The target is a phospholipid scramblase from Hexamita inflata, possibly a single domain of it: MMVQKFYMQEKVFGFQNEFFIKNELGQDCFVVFSKLFSLAQKHSLLNCQRQELLSVENKLFSWLPTFYVKQNEQLLLTIKQECTCMSQELTITGTKNWKVLGDYFAHDFQIFENGQVVARISKAWFSWGDSFLIEVYYAQPEYVIAVVMAIHRIIEQQRRNSSNSMM

The starting binder is an antibody Fv: VH: QVQLVQSGAEVKKPGASVKLSCKASGYTFTDYYINWVRQAPGQGLEWIGRINPNDGETSYAQKFQGRATLTADESTSTAYMELSSLRSEDTAVYFCARQDFLSYYLVIAYWGQGTLVTVSS VL: DIQMTQSPSSLSASVGDRVTITCRASQSVVDYLNWYQQKPGKAPKLLIYAASKLQSGVPSRFSGSGSGTDFTLTISSLQPEDFATYYCQQNFRLPYTFGQGTKVEIK

Co-folded model of the target and the binder:
């Protein structure tokens, strides 16, 4: 079995509405496109032919971060952060039933299906700088990438909240 | 300190059932999986299954499907393994072990002392 | 199920020797490979996790290497307390599986 590896940029320069996900050879495999000033903060995951594979959008007015993954306006996955004191956990429900465990601020977490690892995300260096290294073992890559997109949004939200409380 | 204390040795006849206990202390019982592993005399280690004490989710090796039942009692911080339709080849030491969650590794580092189950006519 | 095959089944070595034990998986386990030491009448003791990471409290003479299907445990300078049986174990896929064990005897 071949492990599929993808690199997703850790930082977005300025206000950037498009960025690439590359393989080990530096070839573009996916494009993340965000519409500026969208209420639900919709991000589209596109293939190299710029056809939309999935979209990820925030649930408005939720107590804990919740994201909807859709294809052609059909809800495929709900990604929900769980409230735990001791660990960081996401629950994914829908066409996949997954759990995410680990430390997303350290870029170090795993995705499980029925207690078995299907993907691992870690911090890595790539040609453009610090990256998520996304290793996919037993999943469609686009679903794993959608989960990583949601985690990136959680990291951004918590960074914003910490800056505000210091004020 | 993390501690897993198992029930005492059992002697059973073929066809009987056995229920072993594993009492946990020194940590939050529902935050970690409990695995069960056995070792027949002079033989290697064999994984039986595991349980998530938080929600009761279980996984079993196919060899034990239908014969092994893993349960957990949150109020007593105790995991149980029941094995039915015992045969002589079930004679073994049975270990419980806590599976730690590290962000990467899911290691099994804390083991009980083992319980000998002897099945003989 | 992922079969784990250890080599050798047993070995004899002198104090101070470098000992190498190998483990092969029937399919890739990436780096989800652990090494245990077991002495008679005792529970297994974790030595190495994630193929190469040393468990807390384990002497630095123990080291692990490998990824995918081929893994190695090395004891750089064998000590009298290292007389034991050693097992590799994969935790990549359920059911978790162990190698058959390697008995290390001191000459």
């Amino acid at each position: 079995m071949m492990v599929q590896k993808f690199y997703m940029q850790e930082k977005v320069f300025g206000f950037q509405n498009e960025f690439f996900i590359k393989n080990e050879l530096g070839q573009d495999c996916f494009v993340v496109f965000s519409k500026l000033f969208s209420l639900a903060q919709k991000h589209s995951l596109l293939n190299c032919q710029r056809q939309e594979l999935l979209s990820v959008e925030n649930k408005l007015f939720s107590w804990l971060p919740t994201f909807y993954v859709k294809q052609n306006e059909q809800l495929l996955l709900t990604i929900k952060q769980e409230c735990t004191c001791m660990s960081q956990e996401l629950t994914i429900t829908g066409t996949k039933n997954w759990k995410v465990l680990g430390d997303y601020f350290a870029h170090d977490f795993q995705i499980f299906e029925n207690g078995q690892v299907v993907a691992r995300i870690s911090k890595a260096w790539f040609s453009w700088g610090d990256s998520f290294l996304i290793e996919v073992y037993y999943a469609q890559p686009e679903y794993v990438i959608a989960v990583v997109m949601a985690i990136h949004r959680i990291i951004e939200q918590q960074r914003r909240n910490s800056s505000n409380s210091m004020m | 300190q993390v501690q897993l204390v198992q029930s005492g040795a059992e002697v059973k006849k073929p066809g009987a059932s056995v229920k072993l206990s594993c009492k946990a202390s020194g940590y939050t019982f529902t935050d970690y999986y409990i695995n069960w592993v056995r070792q027949a005399p002079g033989q290697g280690l064999e994984w039986i299954g595991r349980i998530n004490p938080n929600d009761g989710e279980t996984s079993y090796a196919q060899k034990f499907q239908g014969r092994a039942t893993l349960t957990a009692d949150e109020s007593t911080s105790t995991a149980y393994m029941e094995l039915s339709s015992l045969r002589s080849e079930d004679t073994a030491v049975y270990f419980c072990a806590r599976q730690d969650f590290l962000s990467y590794y899911l290691v099994i580092a804390y083991w009980g002392q083992g319980t000998l189950v002897t099945v003989s006519s | 199920d992922i079969q784990m095959t250890q080599s050798p089944s047993s070995l004899s070595a002198s104090v101070g020797d470098r000992v190498t034990i190998t483990c092969r998986a029937s399919q890739s386990v990436v780096d989800y490979l652990n090494w245990y030491q077991q002495k008679p009448g005792k529970a297994p003791k974790l030595l190495i996790y994630a193929a190469s990471k040393l468990q807390s409290g384990v002497p630095s003479r123990f080291s692990g290497s490998g990824s995918g299907t081929d893994f190695t445990l090395t004891i750089s300078s064998l000590q009298p307390e290292d007389f034991a049986t050693y097992y590799c174990q994969q935790n990549f896929r359920l059911p978790y599986t162990f190698g058959q064990g390697t008995k290390v005897e001191i000459k």

Numbering runs sequentially along each chain. Antibody residues are labelled VH or VL, and unlabelled residues belong to the target. All structures and binding effects here come from computation, and none is measured.

The site combines strand residues, including Leu101, Gln110, Phe112, Gln116, Val117 and Arg120, with loop residues such as Met1, Gly115, Tyr137 and Tyr138. Initially, CDR-H3 meets Leu101, Gln110 and Phe112, while VL covers Gln116, Val117, Arg120 and the two tyrosines. Each trial mutates the best design so far, called the template.

## Trial 1: both CDR3 loops

The variant with VH Phe101 to Leu, VH Leu106 to His and VL Phe92 to Trp is predicted to bind far more weakly than the template. In the template, VH Phe101 rests on Leu101, VH Leu106 on Phe112, and VL Phe92 among Met1, Val117, Tyr137 and Tyr138. The variant cannot be placed reliably, so it is unclear which of these largely hydrophobic contacts suffers.

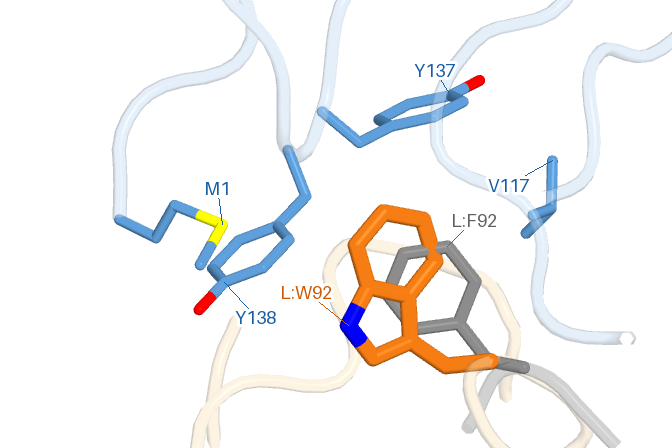
VL Phe92 to Trp beside Met1, Val117, Tyr137 and Tyr138, with the old side chain gray, the new one orange and target residues blue. Dashes in these pictures mark polar contacts in a single prediction; some don't hold up in repeat predictions, and the text doesn't count them.

## Trial 2: VH 101 and 103, VL 94

My read on VH Phe101 to Tyr, VH Ser103 to Thr and VL Leu94 to Val: probably a gain in predicted affinity. VH Tyr101 keeps a ring on Leu101, and VL Val94 preserves the backbone hydrogen bond to Gln116. VH Thr103 gives up a marginal contact with Gln110, and VH Tyr104 loses its backbone bond there. These contacts do not explain the gain. The variant becomes the template.

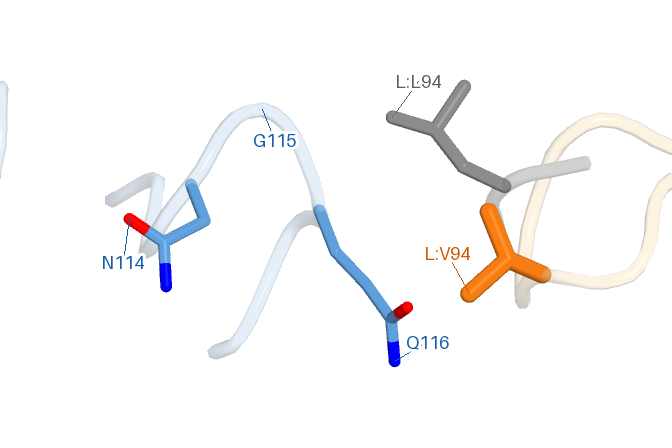
VL Leu94 to Val near Asn114, Gly115 and Gln116.

## Trial 3: CDR-H1 and CDR-L1

After VH Phe29 to Leu, VH Asp31 to Asn and VL Tyr32 to Phe, the modelled interface is plausibly more stable. Neither VH position holds the target before or after. Without its hydroxyl, VL Phe32 loses the hydrogen bond to Gln110 and lies against Val117 and Arg120. VH Tyr104 regains its backbone bond to Gln110, perhaps compensating, although VH Tyr105 loses a bond to Arg120. All three mutations carry forward.

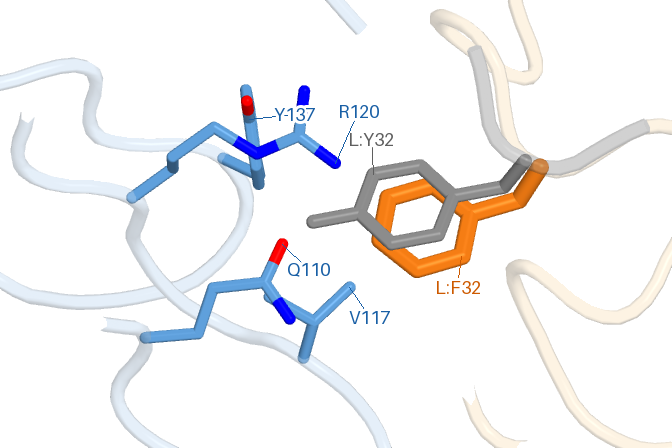
VL Tyr32 to Phe with Gln110, Val117, Arg120 and Tyr137.

## Trial 4: VH 101 and 102

With VH Tyr101 to Phe and VH Leu102 to Arg, predicted binding deteriorates sharply. VH Phe101 sits more fully on Leu101, and VH Arg102 reaches Ser87 where leucine had no steady partner. However, the antibody shifts, and VH Arg50 and VH Glu57 lose hold of Asn114. Local gains need not improve the whole interface, and the template stays.

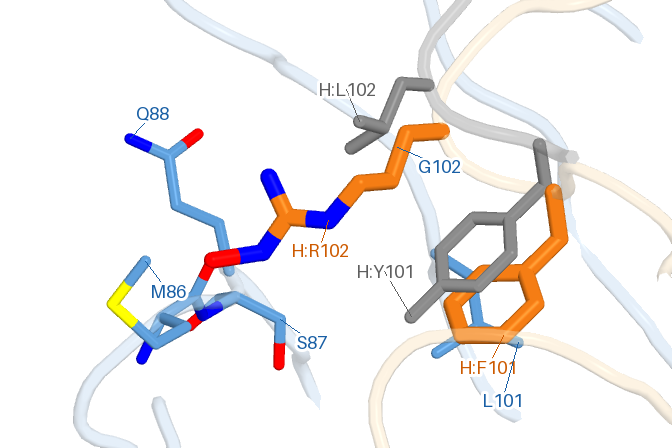
VH Leu102 to Arg and VH Tyr101 to Phe near Ser87, Gln88 and Leu101, with the old binder overlaid on the new pose.

## Trial 5: VH 104 and 106, VL 93

The interaction after VH Tyr104 to Phe, VH Leu106 to Asn and VL Arg93 to Pro loses much of its predicted strength. No dependable pose emerges. Phenylalanine lacks the hydroxyl for VH Tyr104's hydrogen bond to Asp108, asparagine puts a polar group by Phe112, and proline cannot reproduce VL Arg93's bonds to Gln116 and the Val117 backbone. Any of these could contribute.

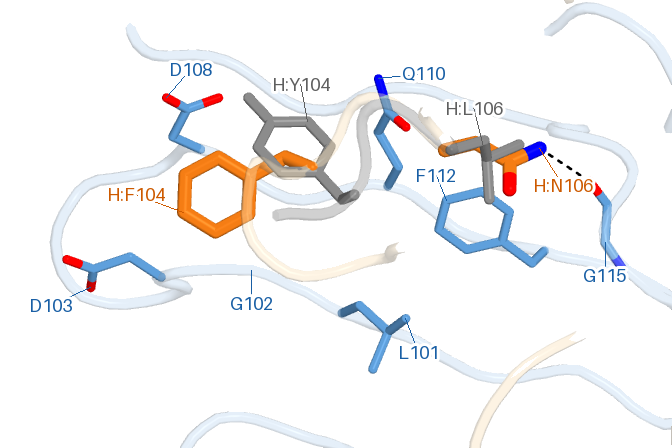
VH Tyr104 to Phe and VH Leu106 to Asn with Asp108, Gln110 and Phe112.

## Trial 6: VH 106 and VL 32

For VH Leu106 to Arg with VL Phe32 to Trp, I read the prediction as a large loss in affinity. The variant has no trustworthy placement. A charge may suit Phe112's surroundings less well than leucine does, or tryptophan may crowd the space by Val117 and Arg120.

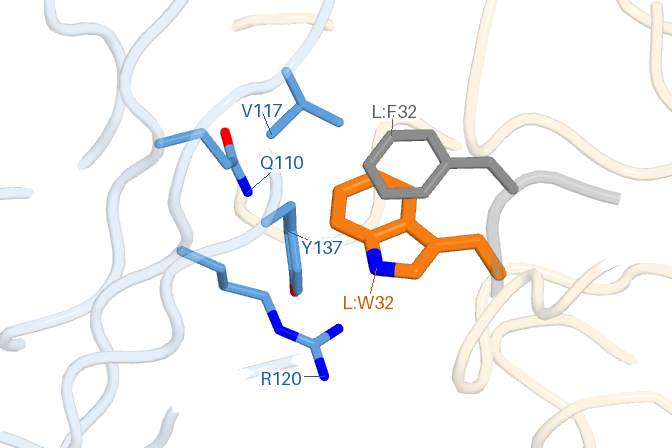
VL Phe32 to Trp with Gln110, Val117, Arg120 and Tyr137.

## Trial 7: VH 102 and 104

The computed interface after VH Leu102 to Arg and VH Tyr104 to His is plausibly more stable. VH His104 keeps the hydrogen bond to Asp108, but leaves Gln110 and Phe112 to lie against Asp108, Arg120 and Ser122, polar neighbours that may suit imidazole. VH Arg102 only grazes the target, including acidic Asp103 and Asp108.

The pose moves, giving up the Asn114 contacts while VH Asp55 gains a salt bridge to Lys99 and VH Leu106 reaches Gln110. VH Arg102 also appears in trial 4, so the accompanying mutation evidently matters. This is the new template.

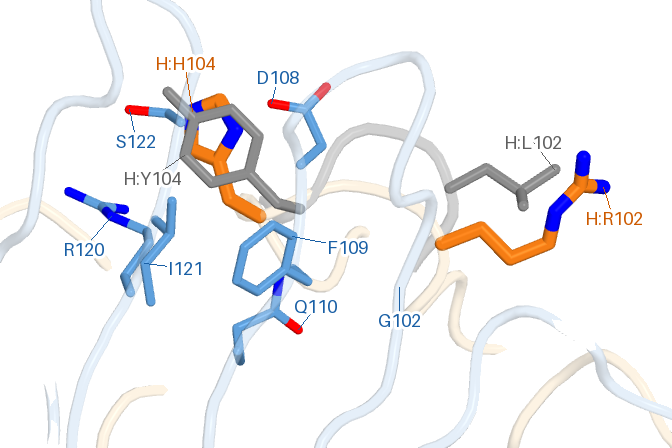
VH Tyr104 to His and VH Leu102 to Arg near Asp108, Arg120 and Ser122, with the old binder overlaid on the new pose.

## Trial 8: CDR-H1 and CDR-H2

With VH Tyr33 to Val, VH Asn52 to Phe and VH Asp55 to Tyr, predicted binding is about unchanged. VH Val33 drops faint contacts with Leu101 and Phe112, while VH Phe52 newly covers Leu101. VH Tyr55 trades the Lys99 salt bridge for packing and removes a negative charge near Glu89. The effects may cancel, and the template is kept.

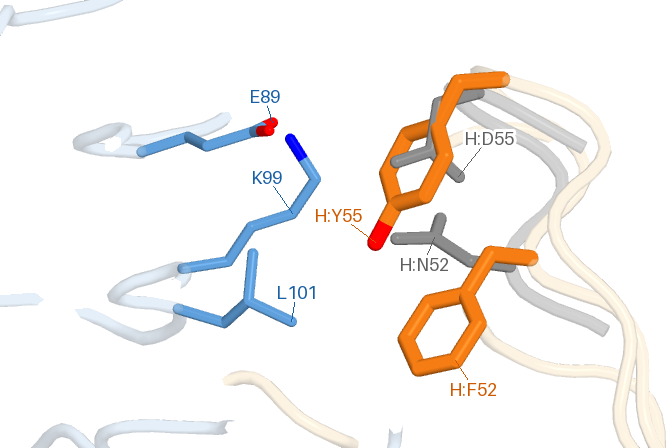
VH Asp55 to Tyr and VH Asn52 to Phe with Glu89, Lys99 and Leu101.

## Trial 9: VH 31 and VL 93

The variant with VH Asn31 to Asp and VL Arg93 to Leu is predicted to lose considerable strength. VL Leu93 still touches Gln116, but lacks arginine's contact with Tyr138 and its bond to the Val117 backbone. VH Leu106 also leaves Gln110. Since VH Asn31 only brushed Met86, the VL mutation is the likelier cause.

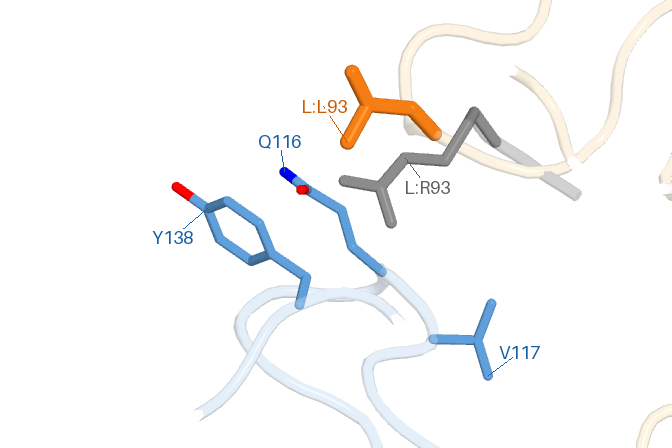
VL Arg93 to Leu with Gln116, Val117 and Tyr138.

## Trial 10: VH 101 and VL 93

My read on VH Tyr101 to Asp with VL Arg93 to Tyr: probably a large drop in predicted affinity. No pose is convincing. Aspartate replaces the ring on hydrophobic Leu101 with a small charged group, and tyrosine may be unable to make arginine's bond to Val117.

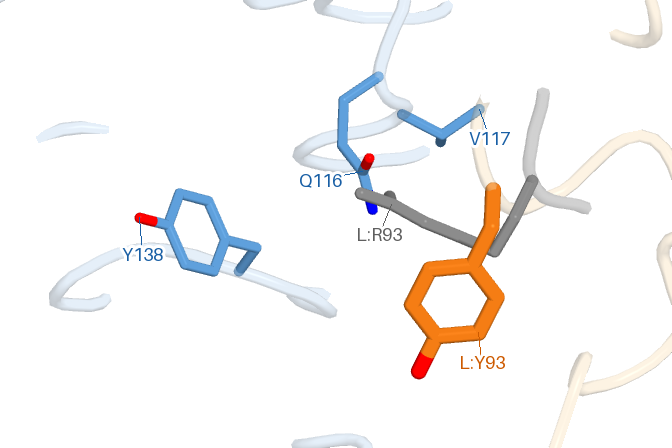
VL Arg93 to Tyr with Gln116, Val117 and Tyr138.

## Trial 11: VH 54 and 101

After VH Asn54 to Met and VH Tyr101 to Ser, the modelled interface is plausibly less stable. VH Met54 loses the hydrogen bond to Glu89, and little VH Ser101 scarcely reaches Leu101. As the antibody shifts, VH Arg102 pairs with Glu89, but the Lys99 salt bridge breaks and VH His104 leaves Arg120 and Ser122. The new contacts apparently fall short of compensating.

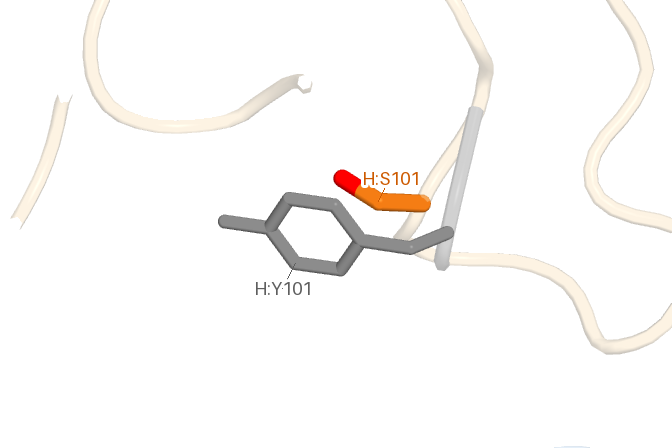
VH Tyr101 to Ser, with the old binder overlaid on the new pose and no target residue near enough to draw.

## Trial 12: VH 106, VL 92 and 93

With VH Leu106 to His, VL Phe92 to Met and VL Arg93 to Leu, computed binding falls steeply. The pose is uncertain. Histidine adds polarity by Phe112, methionine removes the ring beside Tyr137 and Tyr138, and leucine cannot offer arginine's hydrogen bond. Their effects cannot be separated.

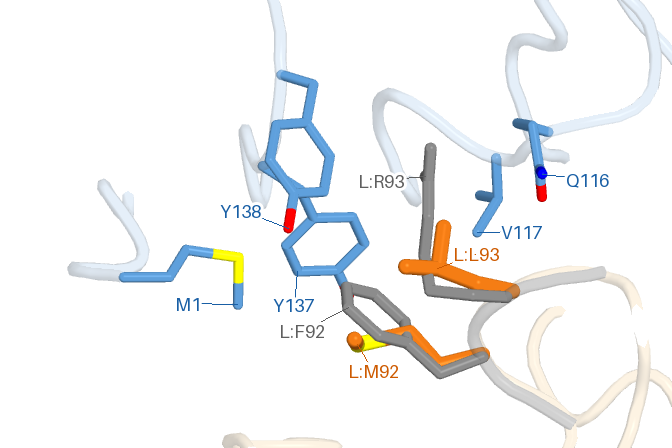
VL Phe92 to Met and VL Arg93 to Leu near Met1, Val117, Tyr137 and Tyr138, with the variant overlaid on the earlier design's pose.

## Trial 13: VH 54 and 103, VL 31

The interaction after VH Asn54 to Ala, VH Thr103 to Ile and VL Asp31 to Lys is predicted to be much weaker. It yields no reliable structure. Lysine would turn the salt bridge with Arg120 into repulsion, and alanine cannot bond to Glu89. VH Thr103 binds Gln110 through its backbone, so isoleucine's effect is harder to infer.

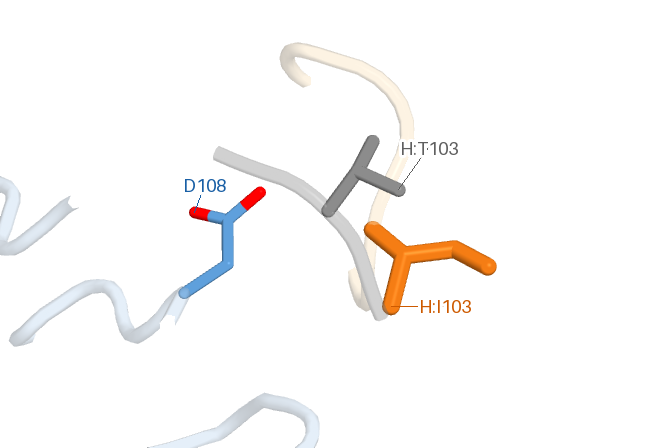
VH Thr103 to Ile near Asp108.

## Trial 14: VH 106, VL 28 and 94

For VH Leu106 to Trp, VL Ser28 to Trp and VL Val94 to Leu, the prediction suggests a large loss in affinity. Yet VH Trp106 adds contact with Leu101 and a hydrogen bond to Gln110, and VL Trp28 covers Met1 and Val3. VL Leu94 lies on Gly115 and Gln116 without the backbone bond. VL Phe92 loses Met1 and VL Arg93 loses Gln116, so the added bulk may displace existing contacts.

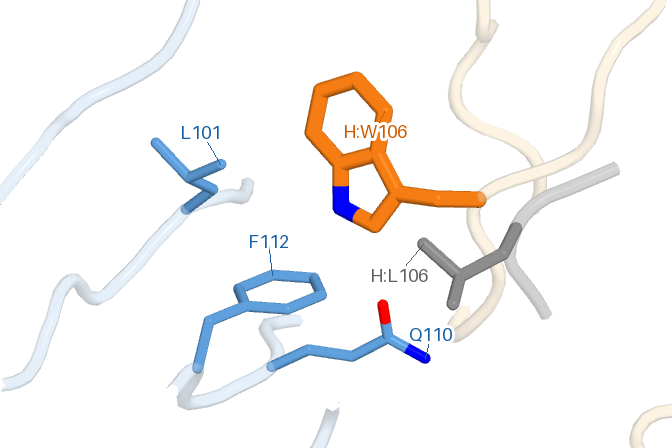
VH Leu106 to Trp with Leu101, Gln110 and Phe112.

## Trial 15: CDR-H1 and CDR-L3

The computed interface after VH Asn31 to Asp and VL Arg93 to Tyr is plausibly less stable. VH Asp31 still just skims Met86. VL Tyr93 packs against and hydrogen-bonds to Tyr138, but loses Gln116 and Val117, while VL Phe92 gains a backbone bond to Gln116. The loss is milder than in trial 9, which differs only in having VL Leu93, so tyrosine seems the better partial substitute.

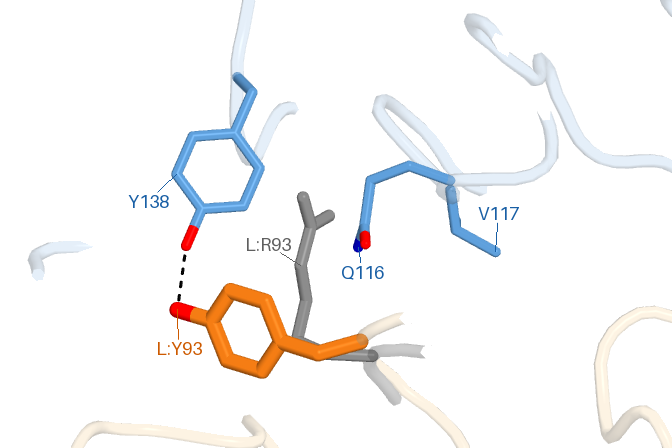
VL Arg93 to Tyr with Gln116, Val117 and Tyr138.

## The resulting design

The best design comes from trial 7 and carries the mutations of trials 2, 3 and 7. It has a confidently modelled interface and is predicted to bind far better than the start.

Its sequence is: VH: QVQLVQSGAEVKKPGASVKLSCKASGYTLTNYYINWVRQAPGQGLEWIGRINPNDGETSYAQKFQGRATLTADESTSTAYMELSSLRSEDTAVYFCARQDYRTHYLVIAYWGQGTLVTVSS VL: DIQMTQSPSSLSASVGDRVTITCRASQSVVDFLNWYQQKPGKAPKLLIYAASKLQSGVPSRFSGSGSGTDFTLTISSLQPEDFATYYCQQNFRVPYTFGQGTKVEIK

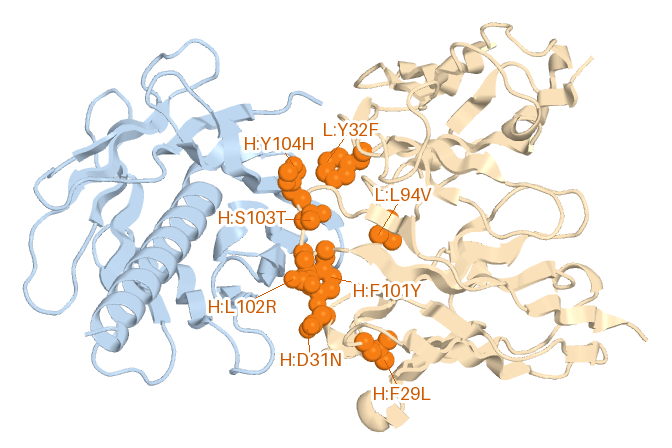
The final complex, with the target pale blue, the binder pale orange and side chains that differ from the start as orange spheres.

## What this target wants

The predictions favor a moderately sized hydrophobic core: an aromatic ring at VH 101 on Leu101, VH Leu106 on Gln110 and Phe112, VL Phe32 by Arg120 and Tyr137, and VL Phe92 among Met1, Val117, Tyr137 and Tyr138.

Around it, they favor matched polar partners: VH His104 for Asp108, VH Asn54 for Glu89, VL Asp31 for Arg120, and VL Arg93 reaching Tyr138 and the Val117 backbone. VH Arg50 bonds to the Gly115 backbone, while VH Thr103 and VL Val94 use their own backbones to hold Gln110 and Gln116. VH 33, 52 and 55 appear more tolerant.

The predictions argue against replacing VL Arg93 or VL Phe92, putting polar or bulky residues at VH 106, shrinking VH 101 to a small polar residue, or placing positive charge at VL 31. Every trial combines mutations, so these preferences remain inferences.